# A nanobody interface on an enterobacterial cold shock domain

A phenylalanine ends the chain of the target, a cold shock domain-containing protein from Enterobacteriaceae, and supplies the only aromatic ring in a site built from strands and their neighboring loops. The trials below mutate a nanobody directed at this site, each starting from the best design so far, called the working design. All structures and binding outcomes come from computation, not measurement.

Target sequence: MSYKMAGIVKNYNILSVKGLIIPPDSRKDDLLHISAVNPRQSELLIPGSSIEFCRINGNRGPVAANIYLF

Starting nanobody: EVQLVESGGGLVQPGRSLTLSCAASGFTFSSAIMGWYRQAPGKQRELVAAIRSGSTFYADSVKGRFTISRDNAKNSIYLQMNSLRPEDTALYYCAALVYESGPKKYWGQGTQVTVSS

Predicted structure:
């Protein structure tokens, strides 16, 4: 099973559709791309949103997947 | 049992400062994202500031005026509120975001901050 976490959307750029997530641990912020957000909720995503997500290790650092607002 | 207990609210004049405190228990504090939310009458509850180990978030309306801080040894967070404005009047809630058997957001009872002449 994938390891799930709670996080906070730190920032989100509407033009690039990318941002950062504050994770619960002390490591680097996770990368957010709108394509990983539940399509039913993608219009609700704003800085400060509470989310659950899984982490995937990427070449440029950790990337969030399976993002759901809660 | 999770408990979040806020303190430090009060009535202050515009331009003055307050420090809010929140003492937490009942969960692994060091692994939680902690935050302050506020709710003014007739408005929705909004996130004011959030913190984990060295990474912070601030709402645009409070940047440069409010500072969130965290003391893991005391299981506490603080909100230093400077240059207070009437628009900051609200019930301020401490919150903890954790993942246990699913994502959970825990709330305190709230502490009232009133900024008025």
């Amino acid at each position: 099973m994938s390891y799930k976490m709670a996080g906070i959307v730190k920032n989100y750029n509407i033009l690039s559709v990318k941002g950062l997530i504050i994770p619960p641990d002390s490591r680097k912020d996770d990368l957010l791309h709108i394509s990983a957000v539940n399509p039913r909720q993608s219009e609700l995503l704003i800085p400060g949103s509470s989310i659950e997500f899984c982490r995937i290790n990427g070449n440029r650092g950790p990337v969030a997947a399976n993002i759901y607002l809660f | 049992e999770v408990q979040l207990v806020e303190s430090g609210g009060g009535l202050v004049q515009p331009g003055r400062s307050l420090t809010l405190s929140c003492a937490a228990s009942g969960f692994t504090f060091s692994s939680a994202i902690m935050g302050w939310y506020r709710q003014a009458p007739g408005k929705q509850r909004e996130l004011v500031a959030a913190i984990r180990s060295g990474s912070t978030f601030y709402a645009d309306s409070v940047k440069g005026r409010f500072t969130i801080s965290r003391d893991n040894a005391k299981n506490s967070i603080y909100l230093q509120m400077n240059s207070l404005r009437p628009e900051d009047t609200a019930l301020y809630y401490c919150a903890a975001l954790v993942y246990e058997s699913g994502p959970k957001k825990y709330w305190g009872q709230g502490t009232q901050v009133t900024v008025s002449s």

## CDR1 and the CDR3 contacts around target F70

Trial 1 combines I to A at position 33 with P to T at position 103. In CDR1, I33 rests on target G7, I8, I22, P23 and P24, while P103 in CDR3 meets target E52 and F70. Predicted affinity falls sharply, and the variant cannot be placed reliably on the target. Lost nonpolar packing at position 33 is a plausible cause, but the two mutations cannot be separated.

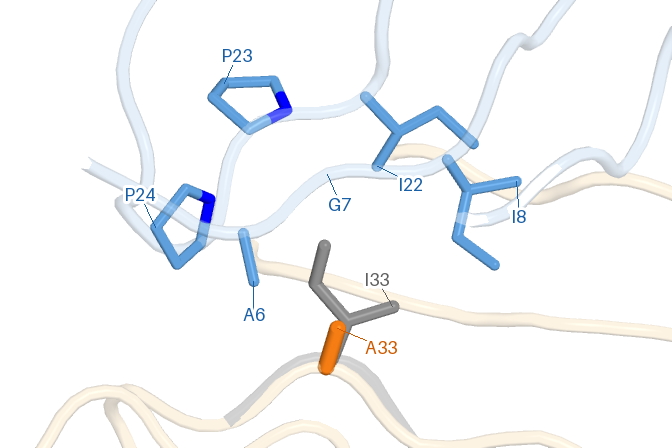
I to A at position 33, overlaid on the earlier pose, with the old side chain gray, the new one orange and target residues including I8, I22 and P24 blue. Only one of the repeated predictions is pictured each time, with dashes for its possible hydrogen bonds; the text counts only contacts that most of the models share.

Trial 2 makes K to R at position 105, where the CDR3 lysine hydrogen-bonds to target S50 and lies against F70. Predicted affinity rises, and the variant becomes the working design. Arginine keeps these contacts, packs against S50 and adds a hydrogen bond to the F70 backbone, probably helped by its broad guanidinium group. The framework shifts too, which may contribute: binder Y37 now bonds to the backbone of target G48.

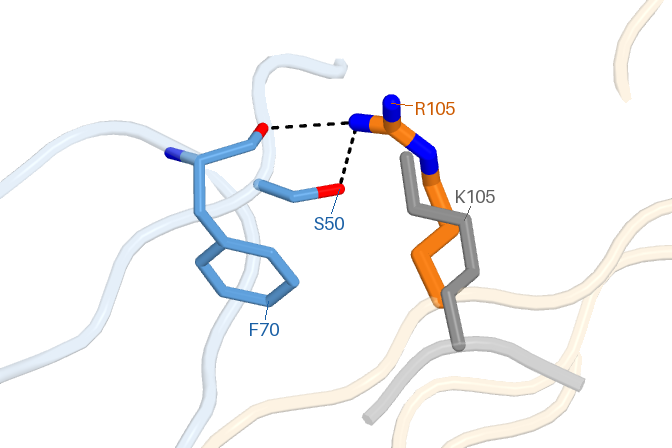
K to R at position 105, beside target S50 and F70.

Trial 3 introduces P to S at position 103, replacing the ring that touches target E52 and F70. The mutation is computed to be unfavorable and is set aside. Serine hydrogen-bonds to E52, but binder Y99 loses its own bond to that glutamate, suggesting that the two hydroxyls compete.

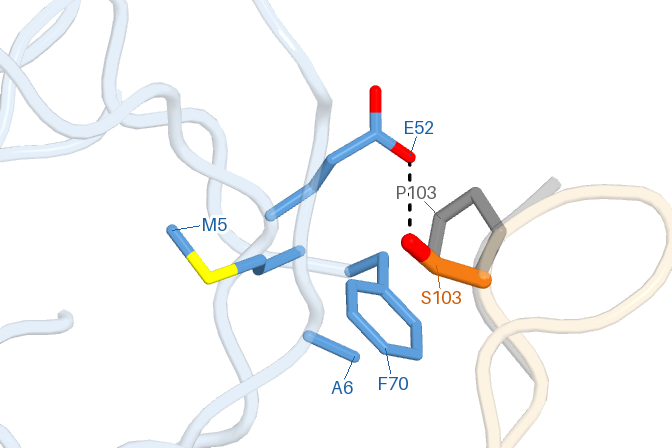
P to S at position 103, with target M5, A6, E52 and F70.

## The strand surface around target I8

Trial 4 makes L to Y at position 97, a CDR3 residue lying on target G7, I8 and S50. Predicted affinity falls steeply, so leucine stays. No dependable pose emerges, but the tyrosine ring may be too large for the space above the strands.

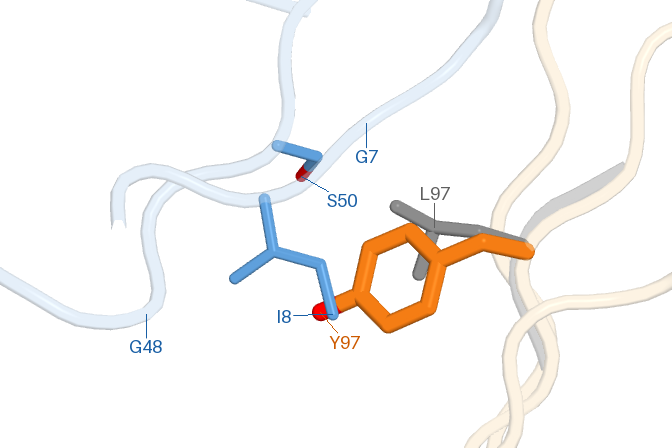
L to Y at position 97, with target G7, I8, G48 and S50.

Trial 5 pairs L to V at position 97 with R to S at position 105. The leucine covers target G7, I8 and S50, and the arginine bonds to S50 and F70. The pair is computed to be favorable, and both mutations enter the working design. Valine sits on target A6, G7 and I8, serine only grazes S50 and F70, and binder Y99 loses its bond to target E52. Compact, strand-favoring valine may fit well enough to outweigh the lost bonds, although neither mutation is tested alone.

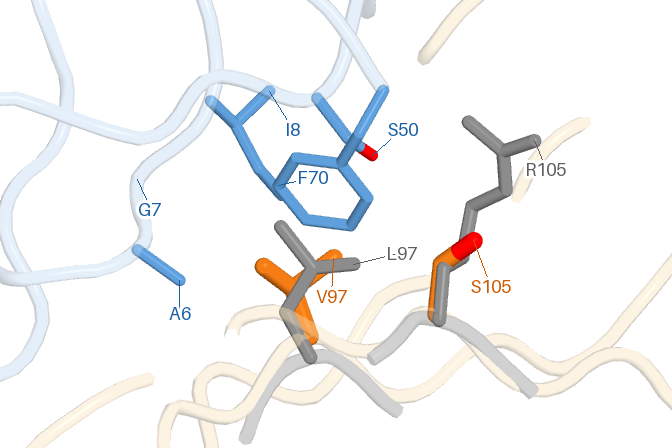
L to V at position 97 and R to S at position 105, with target A6, G7, I8, S50 and F70.

Trial 6 joins I to N at position 33 with S to K at position 105. The isoleucine spans target G7, I8 and I22 through P24, whereas the serine hardly reaches S50 and F70. Predicted affinity falls by a wide margin, and neither mutation is kept. Asparagine bonds to the backbone of target I22 and P23 but packs only against I8, while lysine bonds to the target G48 backbone. The new polar contacts may be poor compensation for lost hydrophobic coverage.

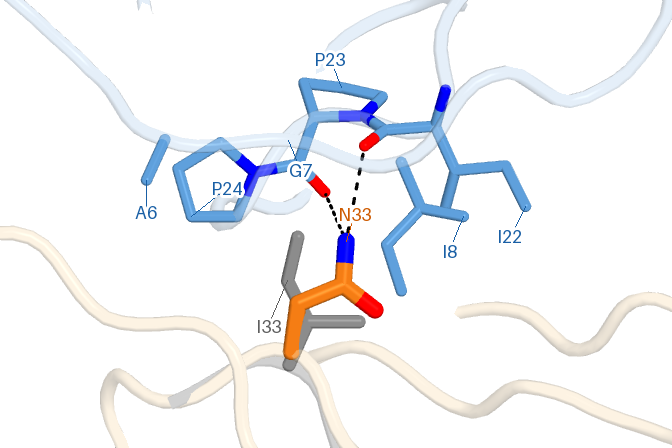
I to N at position 33, with target residues including I8, I22 and P23.

## The target loop at D25 and the surface around E52

Trial 7 makes S to H at position 53, where the CDR2 serine touches target D25 and S26. Predicted affinity falls, and serine remains. Histidine trades those contacts for a hydrogen bond to the target P24 backbone, so its ring probably fits less comfortably against the loop.

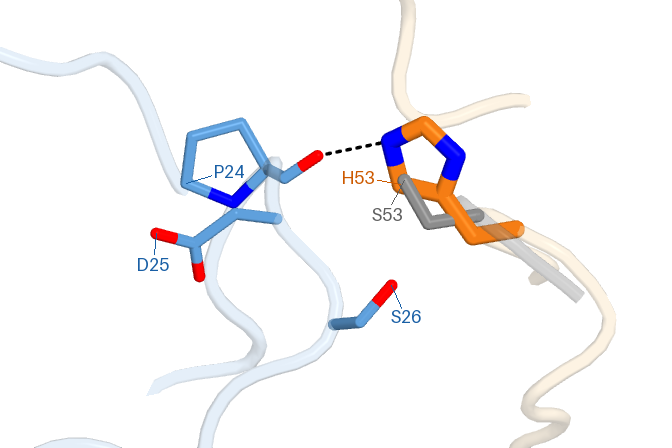
S to H at position 53, beside target P24, D25 and S26.

Trial 8 tests Y to F at position 99, a CDR3 ring lying across target K4, M5, A6 and E52. Removing the hydroxyl is computed to be unfavorable, and tyrosine stays. Phenylalanine touches the same residues, so the contacts do not explain the loss. The hydroxyl may simply suit the charged surroundings better.

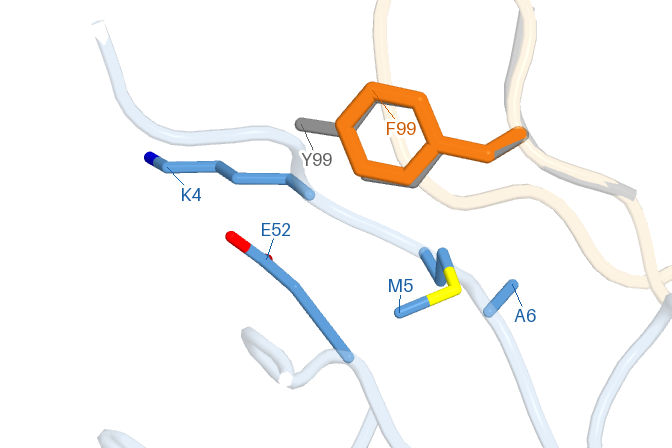
Y to F at position 99, with target K4, M5, A6 and E52.

Trial 9 makes S to A at position 53, again beside target D25 and S26. Predicted affinity is essentially unchanged, and the working design keeps serine. Alanine retains only the D25 contact, which suggests that small size matters more here than the hydroxyl.

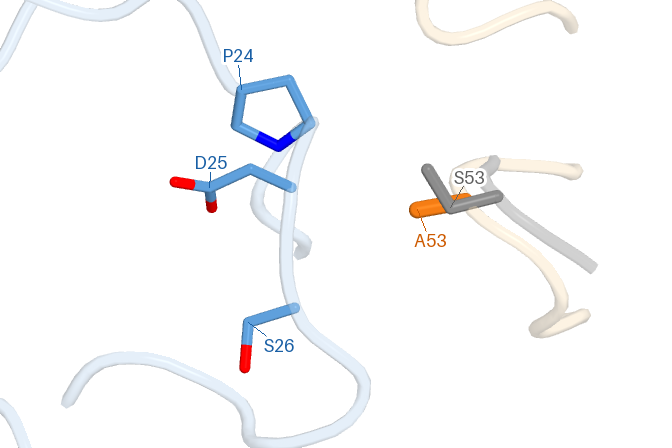
S to A at position 53, beside target P24, D25 and S26.

Trial 10 combines I to S at position 33 with K to Y at position 104. The isoleucine covers the patch around target I8 and I22, while the lysine merely brushes F70. The pair is computed to be strongly unfavorable and is discarded. There is no trustworthy pose to inspect, but every replacement of binder I33 accompanies a large loss, implicating that residue without isolating it.

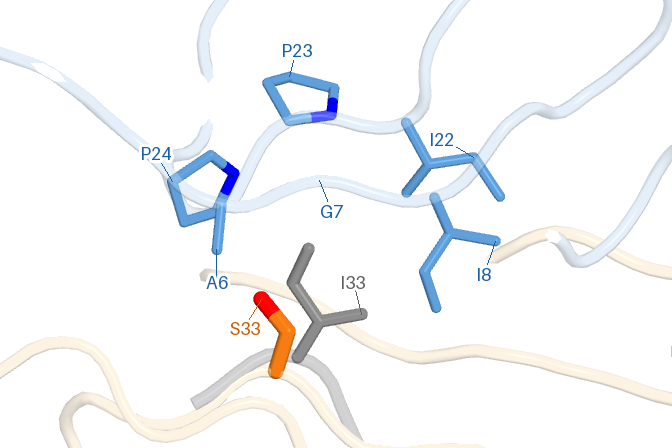
I to S at position 33, overlaid on the earlier pose near target I8, I22, P23 and P24.

Trial 11 returns to P to S at position 103, with the proline still against target E52 and F70. Predicted affinity rises, and S103 joins the working design. Serine keeps both contacts and hydrogen-bonds to E52, just as in trial 3. The background now carries V97 and S105, however, and binder Y99 has already given up its bond to E52. Serine therefore seems to add a bond where it previously displaced one.

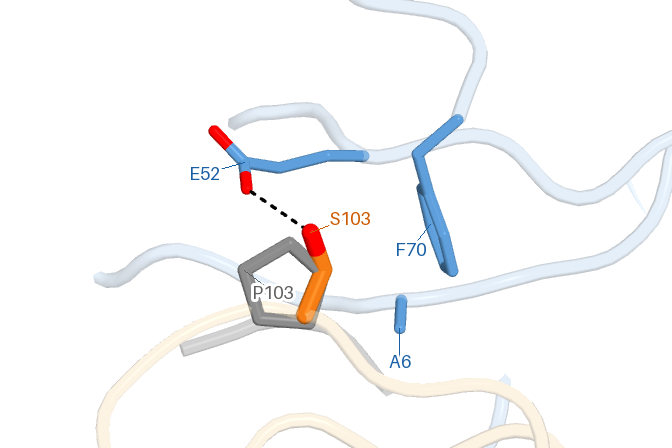
P to S at position 103, with target A6, E52 and F70.

## CDR3 and the CDR2 turn

Trial 12 makes G to F at position 54 and Y to F at position 99. The CDR2 glycine has no stable target contact, and the tyrosine lies on target K4, M5 and E52. Predicted affinity falls sharply, leaving the working design unchanged. F99 keeps the tyrosine's partners and F54 scarcely reaches target R27, while binder S53 and V97 lose touch with target D25 and G7, respectively. Replacing a flexible glycine may strain the turn for little return.

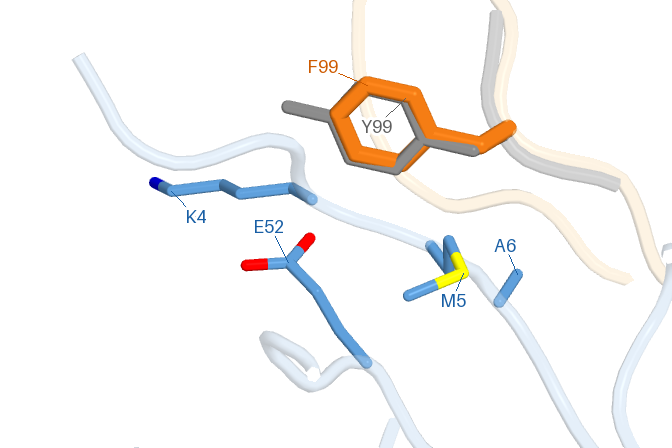
Y to F at position 99, near target K4, M5, A6 and E52.

Trial 13 couples G to F at position 54 with S to R at position 105. The glycine has no regular partner, and the serine only skims target S50 and F70. The combination is computed to be unfavorable and is dropped. Arginine recovers its bonds to S50 and the F70 backbone, and F54 grazes target S26, but CDR2 loses packing against target P24, D25 and R27. That loosening may outweigh the new bonds.

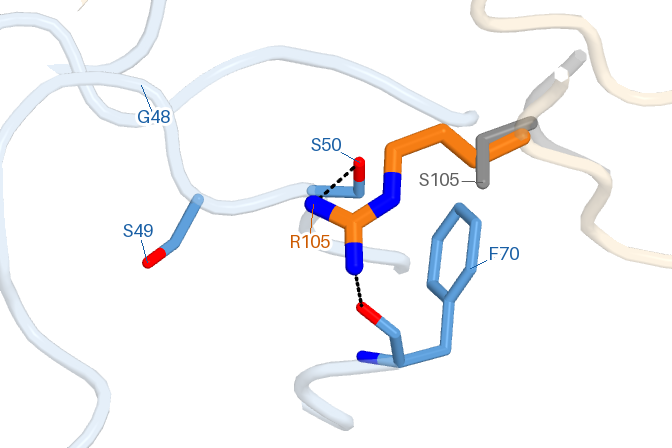
S to R at position 105, with target G48, S49, S50 and F70.

Trial 14 applies Y to F at position 99 alone, on the ring contacting target K4, M5 and E52. Predicted affinity again falls, and tyrosine is retained. The ring's contacts persist, though binder S55 and V97 slip away from target R27 and G7, respectively. The loss is smaller than in trial 12, suggesting that F54 carries a cost of its own there.

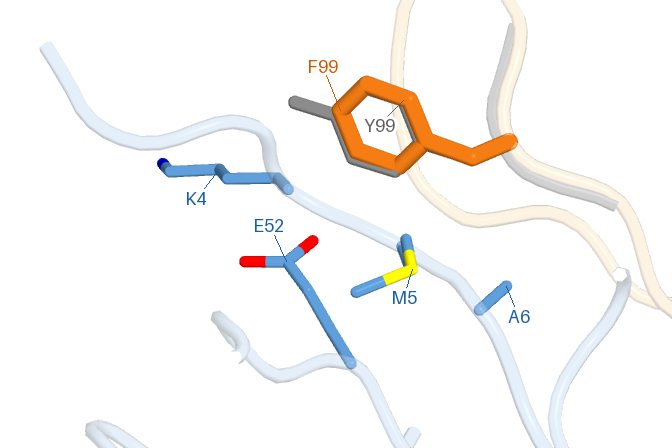
Y to F at position 99, shown against target K4, M5, A6 and E52.

Trial 15 makes V to T at position 98, which has only a glancing contact with target A6. The mutation is computed to be unfavorable, so valine stays. Threonine is equally peripheral, and binder S55 loses contact with target R27. The local contacts offer no explanation, although added polarity could alter how CDR3 folds.

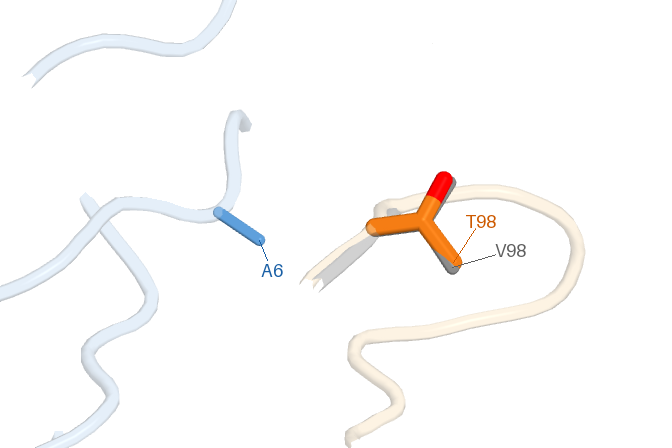
V to T at position 98, beside target A6.

Trial 16 combines Y to F at position 99 with S to R at position 105. The tyrosine rests on target K4, M5 and E52, and the serine lies at the fringe of S50 and F70. Predicted affinity falls steeply, and neither mutation is adopted. F99 adds contact with target A6, and arginine bonds to S50 but misses F70. Comparison with trial 14 suggests that arginine, though favored over lysine earlier, is a liability in this background.

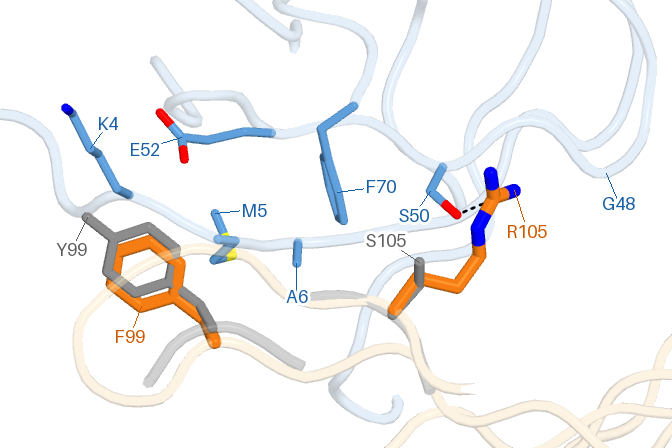
Y to F at position 99 and S to R at position 105, with target residues including K4, A6, S50, E52 and F70.

## CDR2 and target D29

Trial 17 makes R to Y at position 52. This binder arginine lies along target I22, P23 and P24, hydrogen-bonds to the P23 backbone and forms a salt bridge with D29. The mutation is computed to be strongly unfavorable, and arginine stays. The variant has no reliable pose, plausibly because a rigid, neutral ring cannot reproduce arginine's flexible reach and charge pairing.

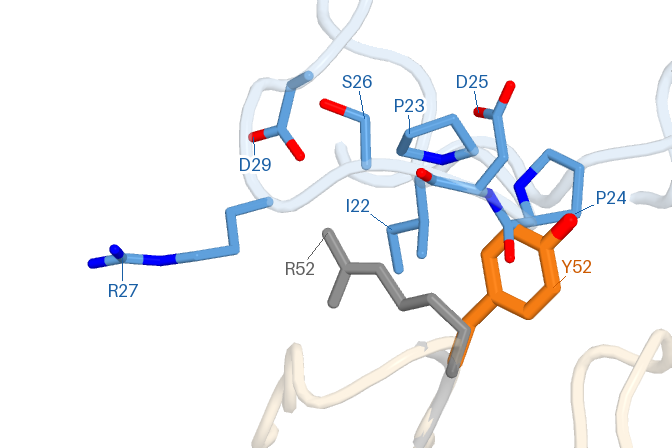
R to Y at position 52, overlaid on the earlier pose near target I22, P23, P24 and D29.

## The interface as a whole

The best design is that of trial 11, with predicted affinity far above the start and a confidently modelled interface. It carries L to V at position 97, P to S at position 103 and K to S at position 105.

Final nanobody: EVQLVESGGGLVQPGRSLTLSCAASGFTFSSAIMGWYRQAPGKQRELVAAIRSGSTFYADSVKGRFTISRDNAKNSIYLQMNSLRPEDTALYYCAAVVYESGSKSYWGQGTQVTVSS

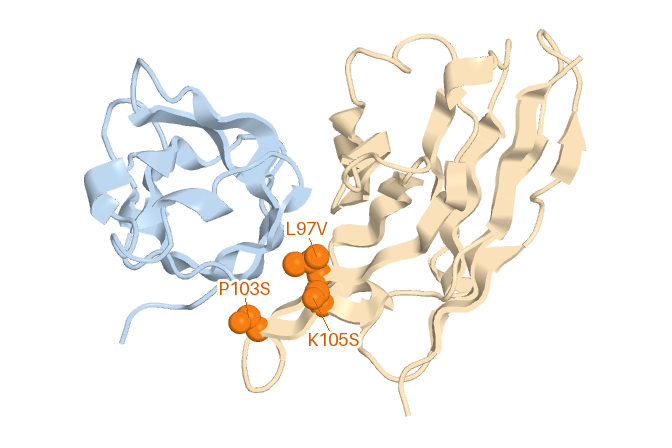
The final complex, with the target pale blue, the binder pale orange and the side chains that differ from the start as orange spheres.

The predictions favor a closely fitted aliphatic center, with binder I33 over target I8, I22 and the adjacent prolines, and compact V97 over target A6 through I8. Around it they favor specific polar partners: arginine at binder position 52 for target D29 and the P23 backbone, tyrosine at 99 beside target K4 and E52, and serine at 103, apparently provided that its bond to E52 displaces no other. Binder Y37, L47 and F57 complete the modelled interface at target G48, K10 and I22, but remain untested.

Small residues are preferred at binder positions 53 and 54 and, in the final background, at 105, while valine is preferred to threonine at 98. The predictions disfavor tyrosine at 52 or 97, loss of the hydroxyl at 99 and, on the evidence of paired mutations, small or polar residues at 33. An added hydrogen bond tends not to raise predicted affinity when existing packing is lost along with it.